Nanobody variants against the double-stranded DNA deaminase immunity protein of Burkholderia cenocepacia

Target, the immunity protein: MYADDFDGEIEIDEVDSLVEFLSRRPAFDANNFVLTFEESGFPQLNIFAKNDIAVVYYMDIGENFVSKGNSASGGTEKFYENKLGGEVDLSKDCVVSKEQMIEAAKQFFATKQRPEQLTWSEL

Starting binder, a nanobody: QVQLQESGGGLVQAGGSLRLSCTTSGFDLLILAQSWFRQAPGEEREFVGAIRGSNGRTDYADSVKGRFTISRDNAKNTFYLQMNSLKTEDTAVYYCAAMAIIPSPDNPGSDYWGQGTQVTVSS

In silico complex, binder last:
Amino acid sequence: MYADDFDGEIEIDEVDSLVEFLSRRPAFDANNFVLTFEESGFPQLNIFAKNDIAVVYYMDIGENFVSKGNSASGGTEKFYENKLGGEVDLSKDCVVSKEQMIEAAKQFFATKQRPEQLTWSEL
Amino acid sequence: QVQLQESGGGLVQAGGSLRLSCTTSGFDLLILAQSWFRQAPGEEREFVGAIRGSNGRTDYADSVKGRFTISRDNAKNTFYLQMNSLKTEDTAVYYCAAMAIIPSPDNPGSDYWGQGTQVTVSS
Repeated sequence: MYADDFDGEIEIDEVDSLVEFLSRRPAFDANNFVLTFEESGFPQLNIFAKNDIAVVYYMDIGENFVSKGNSASGGTEKFYENKLGGEVDLSKDCVVSKEQMIEAAKQFFATKQRPEQLTWSEL
Repeated sequence: QVQLQESGGGLVQAGGSLRLSCTTSGFDLLILAQSWFRQAPGEEREFVGAIRGSNGRTDYADSVKGRFTISRDNAKNTFYLQMNSLKTEDTAVYYCAAMAIIPSPDNPGSDYWGQGTQVTVSS
């Protein structure tokens, strides 16, 4: 599986390496992960992570989804696209735990399909 | 409204070169991946290449590898497809696609498509 973050791209062949990679926070206590099996980049998981929270996108041509969290309070949470900043304000309604994000990524690694362990909003 | 606009298509002799441009407009987009597709008459749409992640990894279809190059200019919100050593079988409508988010509380992201630009390679 191809995996990209703030510090570059690696190839991940084992779930333990995936979990270790998803724990990286190179800047702003944050990261942005791109996980895909395909040279096209589709389907992909795109993950904004900060501290112990994340927002997870599953993106394929014509099939785009974002994680749905348990919060209903509205408002935004700040994430970062790269190690130089690139601030992104995302809805708190999309925020999930780091643990939920890791389990979703493990299911994507195993199945190459949209993880069922998350609740999703269609885009 | 988000818009992708291709330009640079036209008529070229076999062995020649063209550069296509794809300019994004309408909102400040966070581009998660940019891809080029092509469609010849009576055929299905075919993946050509992609640039993805913050590190700008590029991947290409085998049919164009070594002849086509994707690049980006973030200052101009523009992606390029440099097409060298063109063949008659490269004749198609070329589409710019982007997997992107609008950094806004209410707009989590989608895939966006241009209208296409015709490339005709004559023998």

The site consists mostly of β-strands and their connecting loops. The target offers hydrophobic side chains, including Phe42, Phe48, Tyr57, Met59, Ile61 and Val88, alongside acidic ones such as Asp4, Glu9, Glu39 and Glu81. The nanobody meets this surface with its three complementarity-determining loops (CDR1, CDR2 and CDR3) and a few framework residues. Numbering runs sequentially along each chain and follows no antibody scheme.

All structures and binding outcomes here are computational estimates, and none has been measured. Each trial mutates the working design, meaning the best variant so far, and is compared with it.

Trial 1, Leu32His/Ser110Asn, ranks worse. In CDR1, the binder's Leu32 rests against target Asn46 and Met59, while Ser110 in CDR3 only grazes target Met59 and Asn64. The mutant cannot be placed reliably on the target, so its contacts are unknown. A rigid, polar histidine ring may suit the methionine less well than leucine does, but the effects of the two mutations cannot be separated.

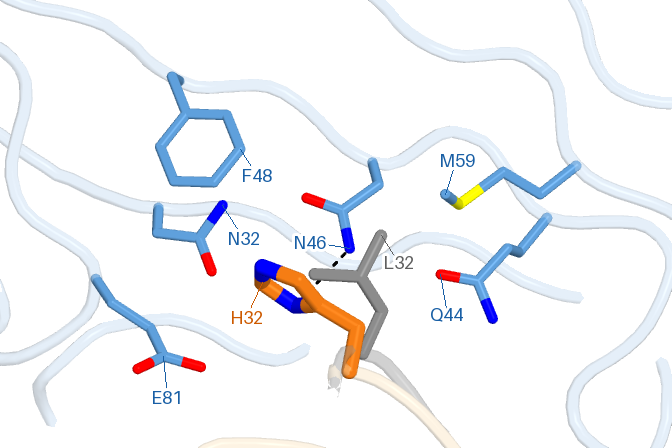
Leu32His near target Asn46, Phe48 and Met59, with the old side chain in gray, the new one in orange and target residues in blue. These views use one predicted model apiece and draw its polar contacts as dashes; the text goes by what most predictions agree on, which may be fewer bonds.

Trial 2 makes Ala33Val/Gly53Tyr and is predicted to impair binding. The binder's Ala33, in CDR1, touches target Phe42, and its Gly53, in CDR2, lies just within reach of target Asp4 and Val34. No dependable model of the new complex emerges. Valine adds a branch next to the backbone, and tyrosine puts a large ring where there was no side chain, so either could disturb the fit.

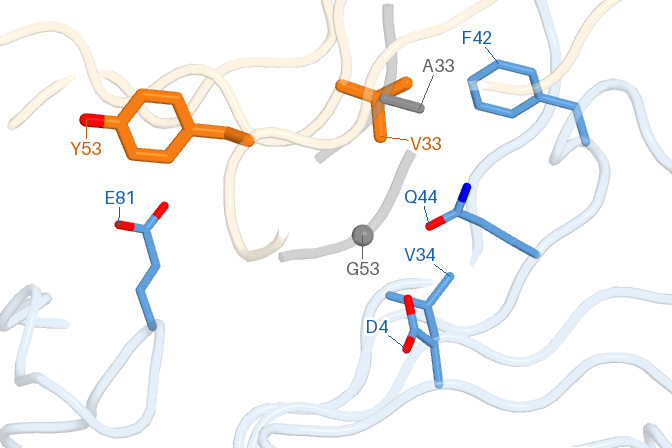
Ala33Val/Gly53Tyr, shown with target Asp4, Val34 and Phe42.

In trial 3, Asn55Gln/Ala100Arg ranks far worse. Asn55 in CDR2 hydrogen-bonds to target Asp4 and the backbone of Asp5, and lies against Gly8. Ala100 in CDR3 makes only glancing contact with target Met59. The mutant's binding position is uncertain. The longer glutamine might misalign the hydrogen bonds, or arginine might force bulk and charge against a hydrophobic surface.

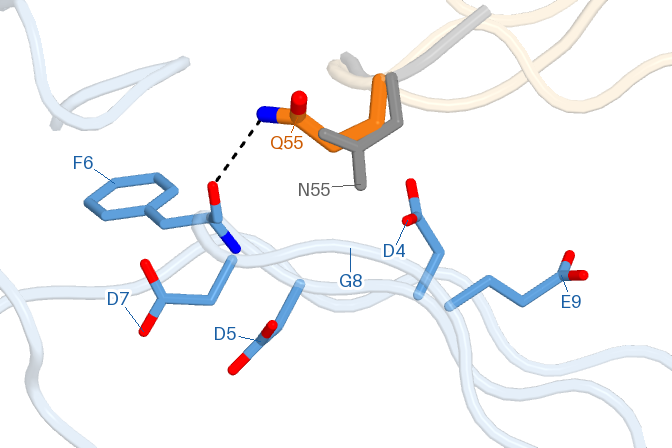
Asn55Gln beside the target segment from Asp4 to Glu9.

Trial 4, Arg52Ala/Pro103Arg, is expected to enhance affinity greatly and becomes the working design. Arg52 in CDR2 forms a salt bridge with target Glu9, hydrogen-bonds to the Glu39 backbone and touches Gly41. Alanine gives these up and sits against target Phe42. In CDR3, Pro103 only skims target Val88 and Asp89, whereas arginine forms a salt bridge with Glu81 and a backbone-to-backbone hydrogen bond with Asp89. Removing proline frees a backbone NH, which may help that pairing.

The whole nanobody also shifts. Its Leu32 trades target Asn46 for Tyr57, its Phe47 moves from target Ser40 to Ile61, and its Arg57 takes up a hydrogen bond to the target's Glu39 backbone. Binder Asp59 stops pressing against that same glutamate, which may ease repulsion. Neither mutation can be credited alone.

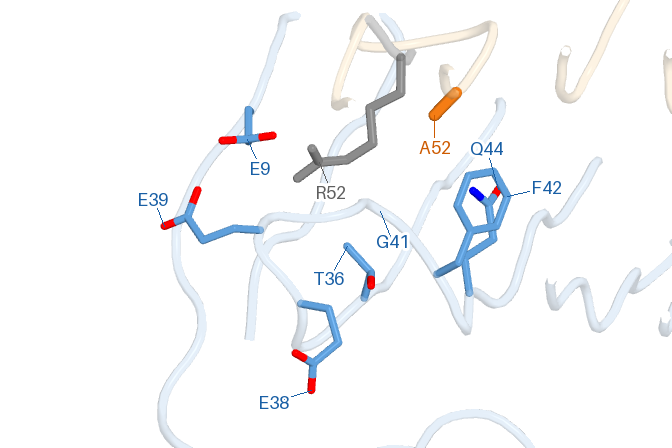
Arg52Ala with target Glu9, Glu39, Gly41 and Phe42.

Trial 5 introduces Asn55Val/Asp111Arg, which is expected to reduce affinity. Binder Asn55 now has only marginal contacts, and valine in its place lays a nonpolar group against the charged target Asp4. In CDR3, Asp111 hydrogen-bonds to target Asn64, while arginine bonds to the backbone of target Ile61. Binder Arg57 also loses its bond to the target's Glu39 backbone. Some new packing elsewhere apparently fails to compensate.

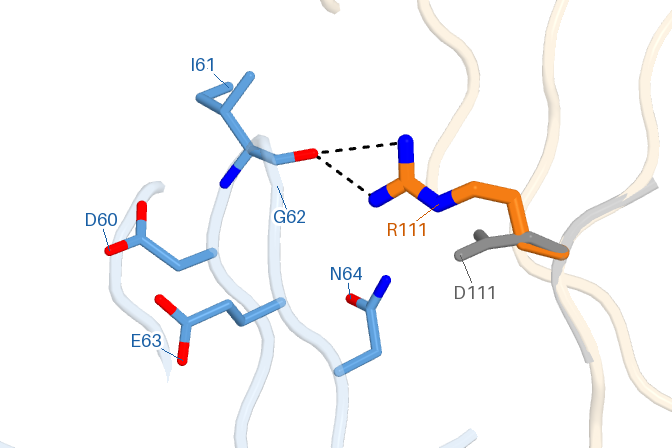
Asp111Arg beside target residues Asp60 to Asn64.

Ile101Arg, in trial 6, ranks far worse. The binder's Ile101, in CDR3, nestles among target Phe48, Tyr57, Val88 and Leu90, and with arginine there the complex has no convincing predicted arrangement. The likely reason is that this hydrophobic patch cannot accommodate a long, charged side chain, even though the target is acidic overall.

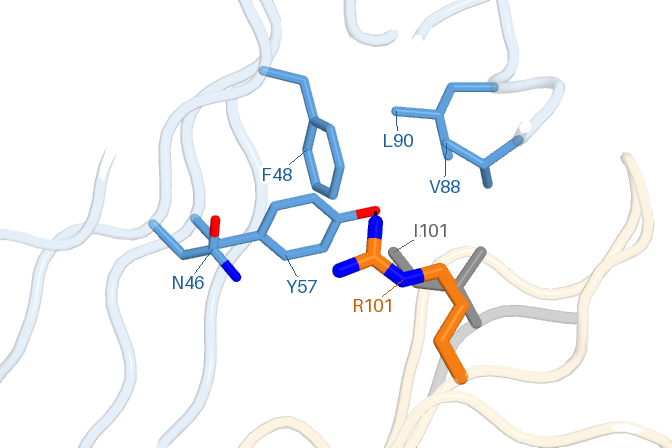
Ile101Arg among target Phe48, Tyr57, Val88 and Leu90.

Trial 7, Asn107Tyr, leaves predicted binding essentially unchanged and is not kept. Asn107 in CDR3 lies at the fringe of target Asp89 and Leu90, and tyrosine finds no lasting partner. Binder Arg103 gains a hydrogen bond to the backbone of target Glu87, and binder Pro108 meets target Leu123, with no net benefit. An aromatic ring presumably adds little without a surface to lie on.

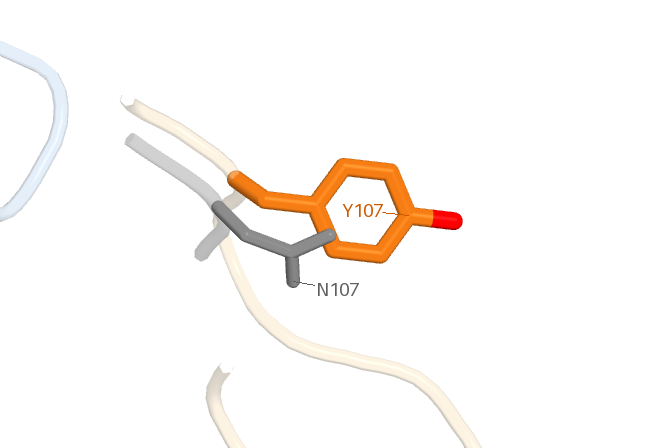
Asn107Tyr, with no target residue near enough to be drawn.

In trial 8, Asp106His is predicted to impair binding. Asp106 in CDR3 contacts target Thr76. Histidine keeps that contact and also reaches target Asp89, Leu90 and Ser91, while binder Arg103 adds packing against target Val88. The contacts do not explain this result, and they show that touching more of the target need not raise a design's rank.

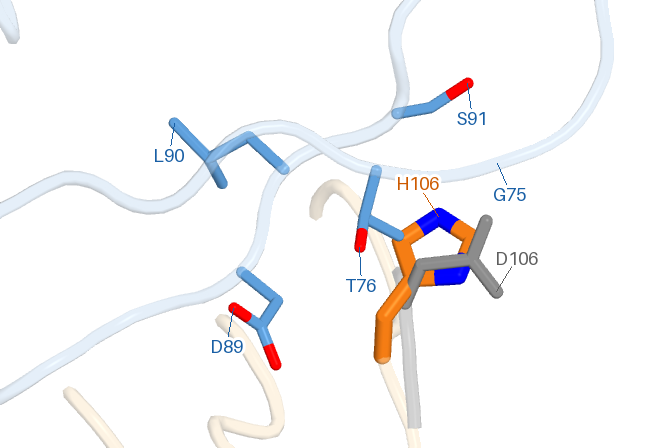
Asp106His with target Thr76, Asp89, Leu90 and Ser91.

Trial 9, Pro105Ser, ranks better and is carried forward. Pro105 in CDR3 has no persistent target contact in the working design, and serine only brushes target Thr76 and Asp89. The clearer changes are nearby: binder Pro108 settles against target Val66 and Cys94, while binder Ile101 leaves target Phe48 and binder Asp106 leaves target Thr76. Removing proline's backbone constraint may let the loop seat itself more favorably.

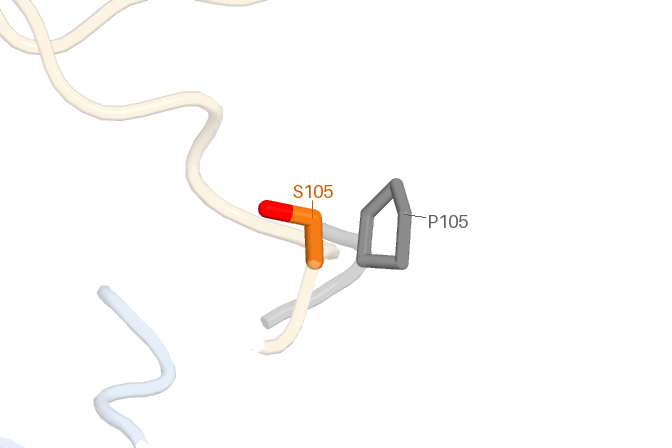
Pro105Ser, with no target residue close enough to appear.

Trial 10 combines Ala33Met/Met99Leu and is predicted to improve binding, so both mutations join the working design. At binder position 33, methionine contacts target Phe42 as alanine does. At position 99 in CDR3, leucine retains the target partners Met59, Asn64 and Leu123. Binder Ile101 loses its contact with target Tyr57. With no new partners, the gain may come from a snugger hydrophobic fit, though either mutation could be responsible.

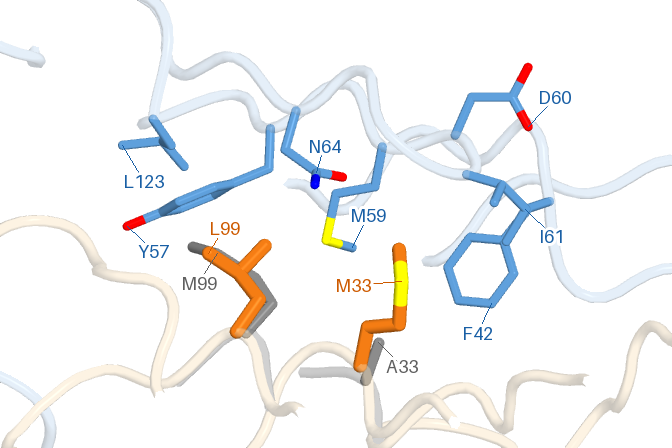
Ala33Met/Met99Leu with target Phe42, Met59, Asn64 and Leu123.

Met33Leu/Ser104Asn, in trial 11, is expected to reduce affinity sharply. Binder residue 33 still meets target Phe42, and residue 104 in CDR3 still scarcely reaches target Asp89. Around them, binder Asp59 gains contact with target Phe42 as binder Ala52 loses it, and binder Leu99 parts from target Met59. Branched leucine may disrupt packing that flexible methionine permits, but a contribution from Ser104Asn cannot be excluded.

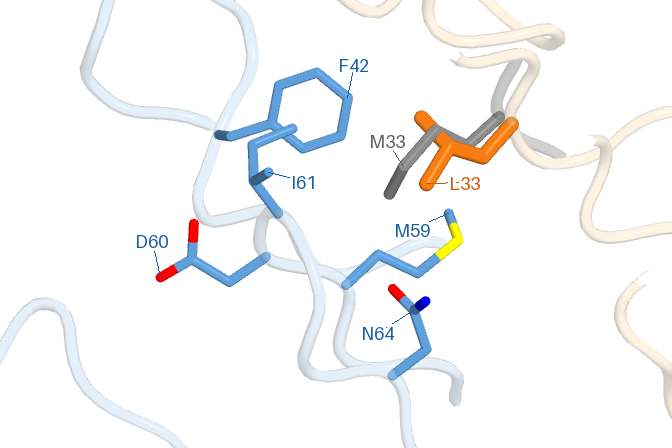
Met33Leu near target Phe42, Met59 and Ile61.

Trial 12, Pro108Trp, ranks slightly worse. Pro108 in CDR3 hydrogen-bonds through its backbone to target Tyr57 and lies against Val66 and Cys94. Tryptophan preserves all of this and adds target Ser91 and Leu123, and the neighboring binder Asn107 gains a backbone hydrogen bond with Ser91. These additions do not account for the small decline, although fitting the large ring may carry a cost in loop strain.

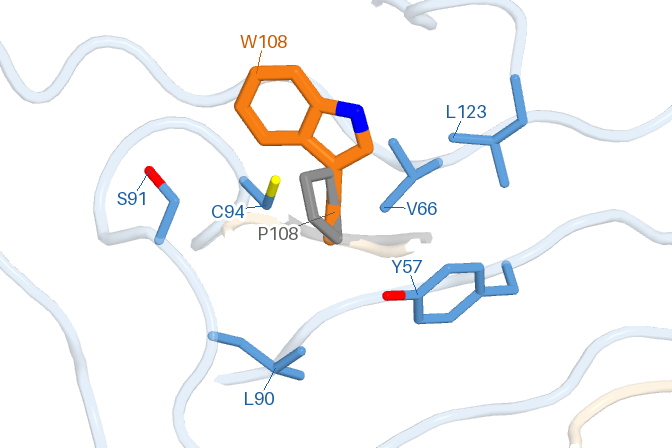
Pro108Trp with target Tyr57, Val66, Ser91, Cys94 and Leu123.

In trial 13, Arg57Tyr is predicted to impair binding. The binder's Arg57, in CDR2, forms salt bridges with target Glu9 and Glu39, hydrogen-bonds to the Glu38 backbone, and lies along Tyr2 and the loop from Glu39 to Gly41. Tyrosine manages a hydrogen bond to target Glu9 and contacts with Thr36, Ser40 and Gly41. Being neutral, it cannot replace the salt bridges, which probably explains the loss in this acidic region.

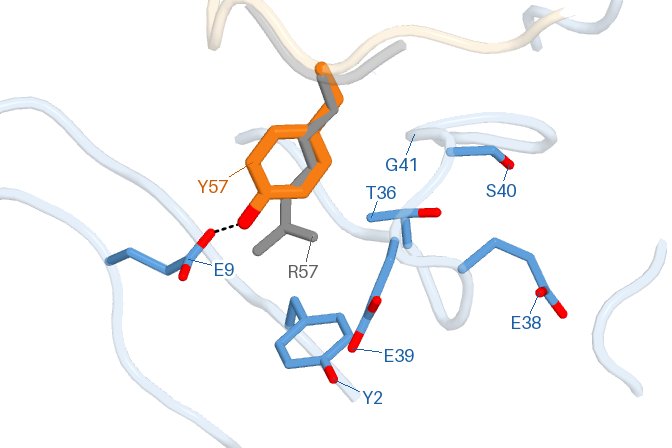
Arg57Tyr with target Tyr2, Glu9, Thr36 and the loop from Glu38 to Gly41.

Trial 14 makes Leu32Phe, which ranks far worse. Binder Leu32 sits against target Tyr57 and Met59, and the phenylalanine variant yields no trustworthy bound structure. Since both side chains are hydrophobic, shape is the likelier problem: a broad, rigid ring may not fit where leucine does.

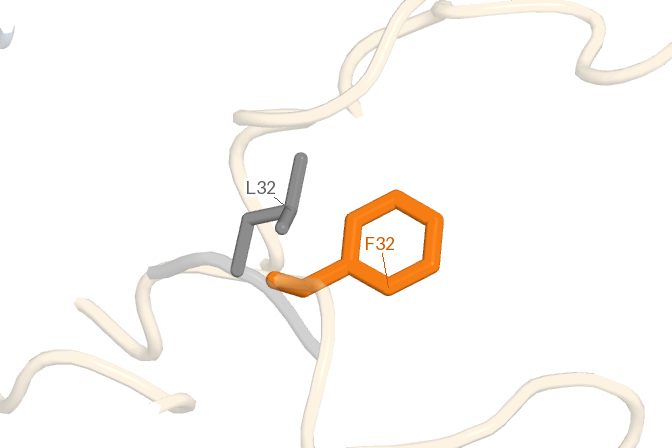
Leu32Phe, with the old binder laid onto the new pose and no target residue close enough to be drawn.

With Leu32Glu, trial 15 ranks about the same, and the working design keeps leucine. Glutamate maintains the contact with target Met59 and hydrogen-bonds to target Asn46, in place of leucine's packing on target Tyr57. Binder Ile101 picks up that tyrosine while losing target Val88, and binder Arg57 loses target Gly41. Position 32 thus seems to tolerate a charged group that finds a partner. Both variants with a ring here rank lower, which suggests that shape matters more than polarity, although histidine appears only alongside another mutation.

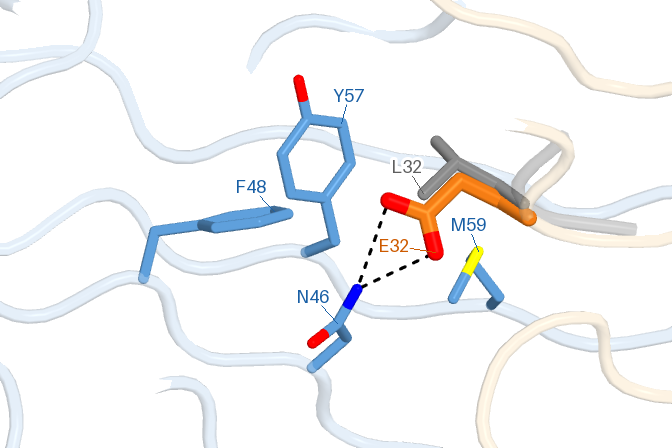
Leu32Glu with target Asn46, Phe48, Tyr57 and Met59.

Trial 16, Arg57His/Asp59Phe, is expected to reduce affinity greatly. Histidine exchanges the whole network of binder Arg57 for a hydrogen bond to target Asp4. Asp59, also in CDR2, hydrogen-bonds in the working design to target Ser40 and the backbones of Gly41 and Phe42, whereas phenylalanine simply leans on target Glu39, Ser40 and Gly41. The nanobody shifts, gaining framework contacts through its Phe37 and Phe47, while its Leu30, Leu32 and Met33 lose target Phe48, Met59 and Phe42, respectively. Losing the polar anchors of CDR2 appears to unseat CDR1 as well.

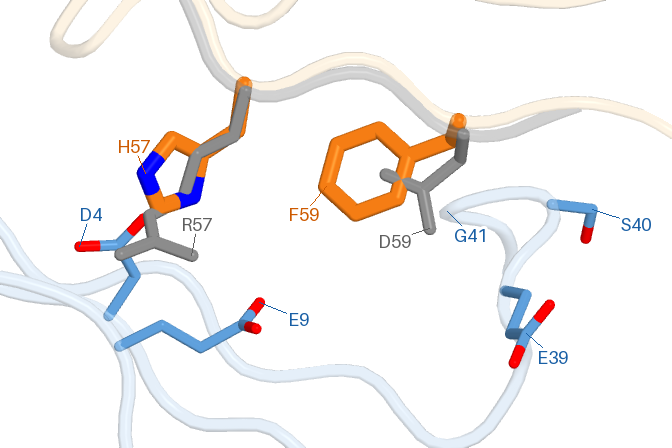
Arg57His/Asp59Phe, with the old binder laid onto the new pose, near target Asp4, Glu9, Glu39, Ser40 and Gly41.

In trial 17, Met33Gln/Thr58Lys ranks worse. Glutamine at binder position 33 still contacts target Phe42. Thr58 in CDR2 hardly engages the target loop from Glu39 to Gly41, and lysine remains peripheral, forming no salt bridge. Binder Ala50 and Asp59 gain contact with target Ile61. A polar amide may be a poorer neighbor for the phenylalanine ring than methionine is, but the lysine could also contribute.

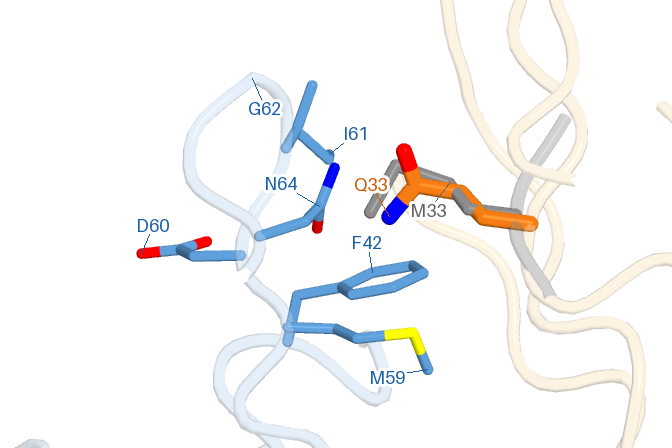
Met33Gln near target Phe42, Met59 and Ile61.

The best design overall is the one from trial 10, carrying Ala33Met/Arg52Ala/Met99Leu/Pro103Arg/Pro105Ser. It ranks far better than the start, and its interface is predicted with confidence.

Final binder: QVQLQESGGGLVQAGGSLRLSCTTSGFDLLILMQSWFRQAPGEEREFVGAIAGSNGRTDYADSVKGRFTISRDNAKNTFYLQMNSLKTEDTAVYYCAALAIIRSSDNPGSDYWGQGTQVTVSS

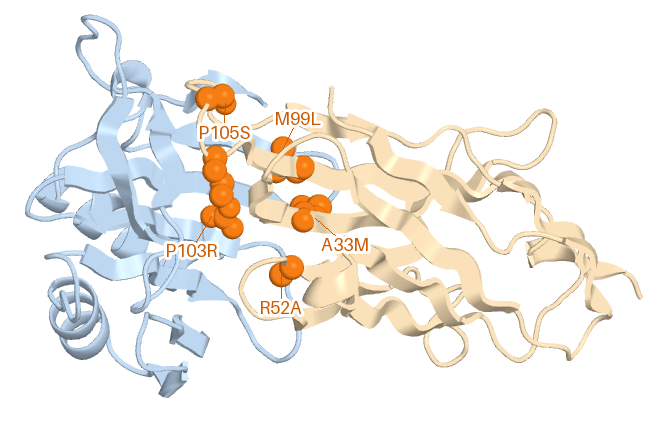
The whole final complex, with the target in pale blue, the binder in pale orange and the side chains that differ from the start as orange spheres.

Against this target, the predictions favor well-fitted hydrophobic side chains across the nonpolar surface. Binder Leu30 covers target Phe48 and Val88, binder Leu32 meets target Tyr57 and Met59, binder Leu99 lies on target Met59 and Leu123, and binder Ile101 on target Val88 and Leu90. The binder's Met33, Ala50 and Ala52 gather around target Phe42, and its framework Phe47 rests on target Ile61. Position 32 accepts glutamate about as well as leucine.

Around that surface, the predictions favor polar groups with specific partners: binder Arg57 for target Glu9 and Glu39, binder Arg103 for target Glu81, and binder Asp59 for hydrogen bonds to the target loop from Ser40 to Phe42. In CDR3, they prefer serine to proline at 105, aspartate to histidine at 106 and, narrowly, proline to tryptophan at 108, against target Val66 and Cys94. They argue against arginine at binder position 101, a bulky ring at 32 and loss of the positive charge at 57, and, less certainly, against valine, leucine or glutamine at 33. Larger side chains that merely add contacts bring no predicted gain.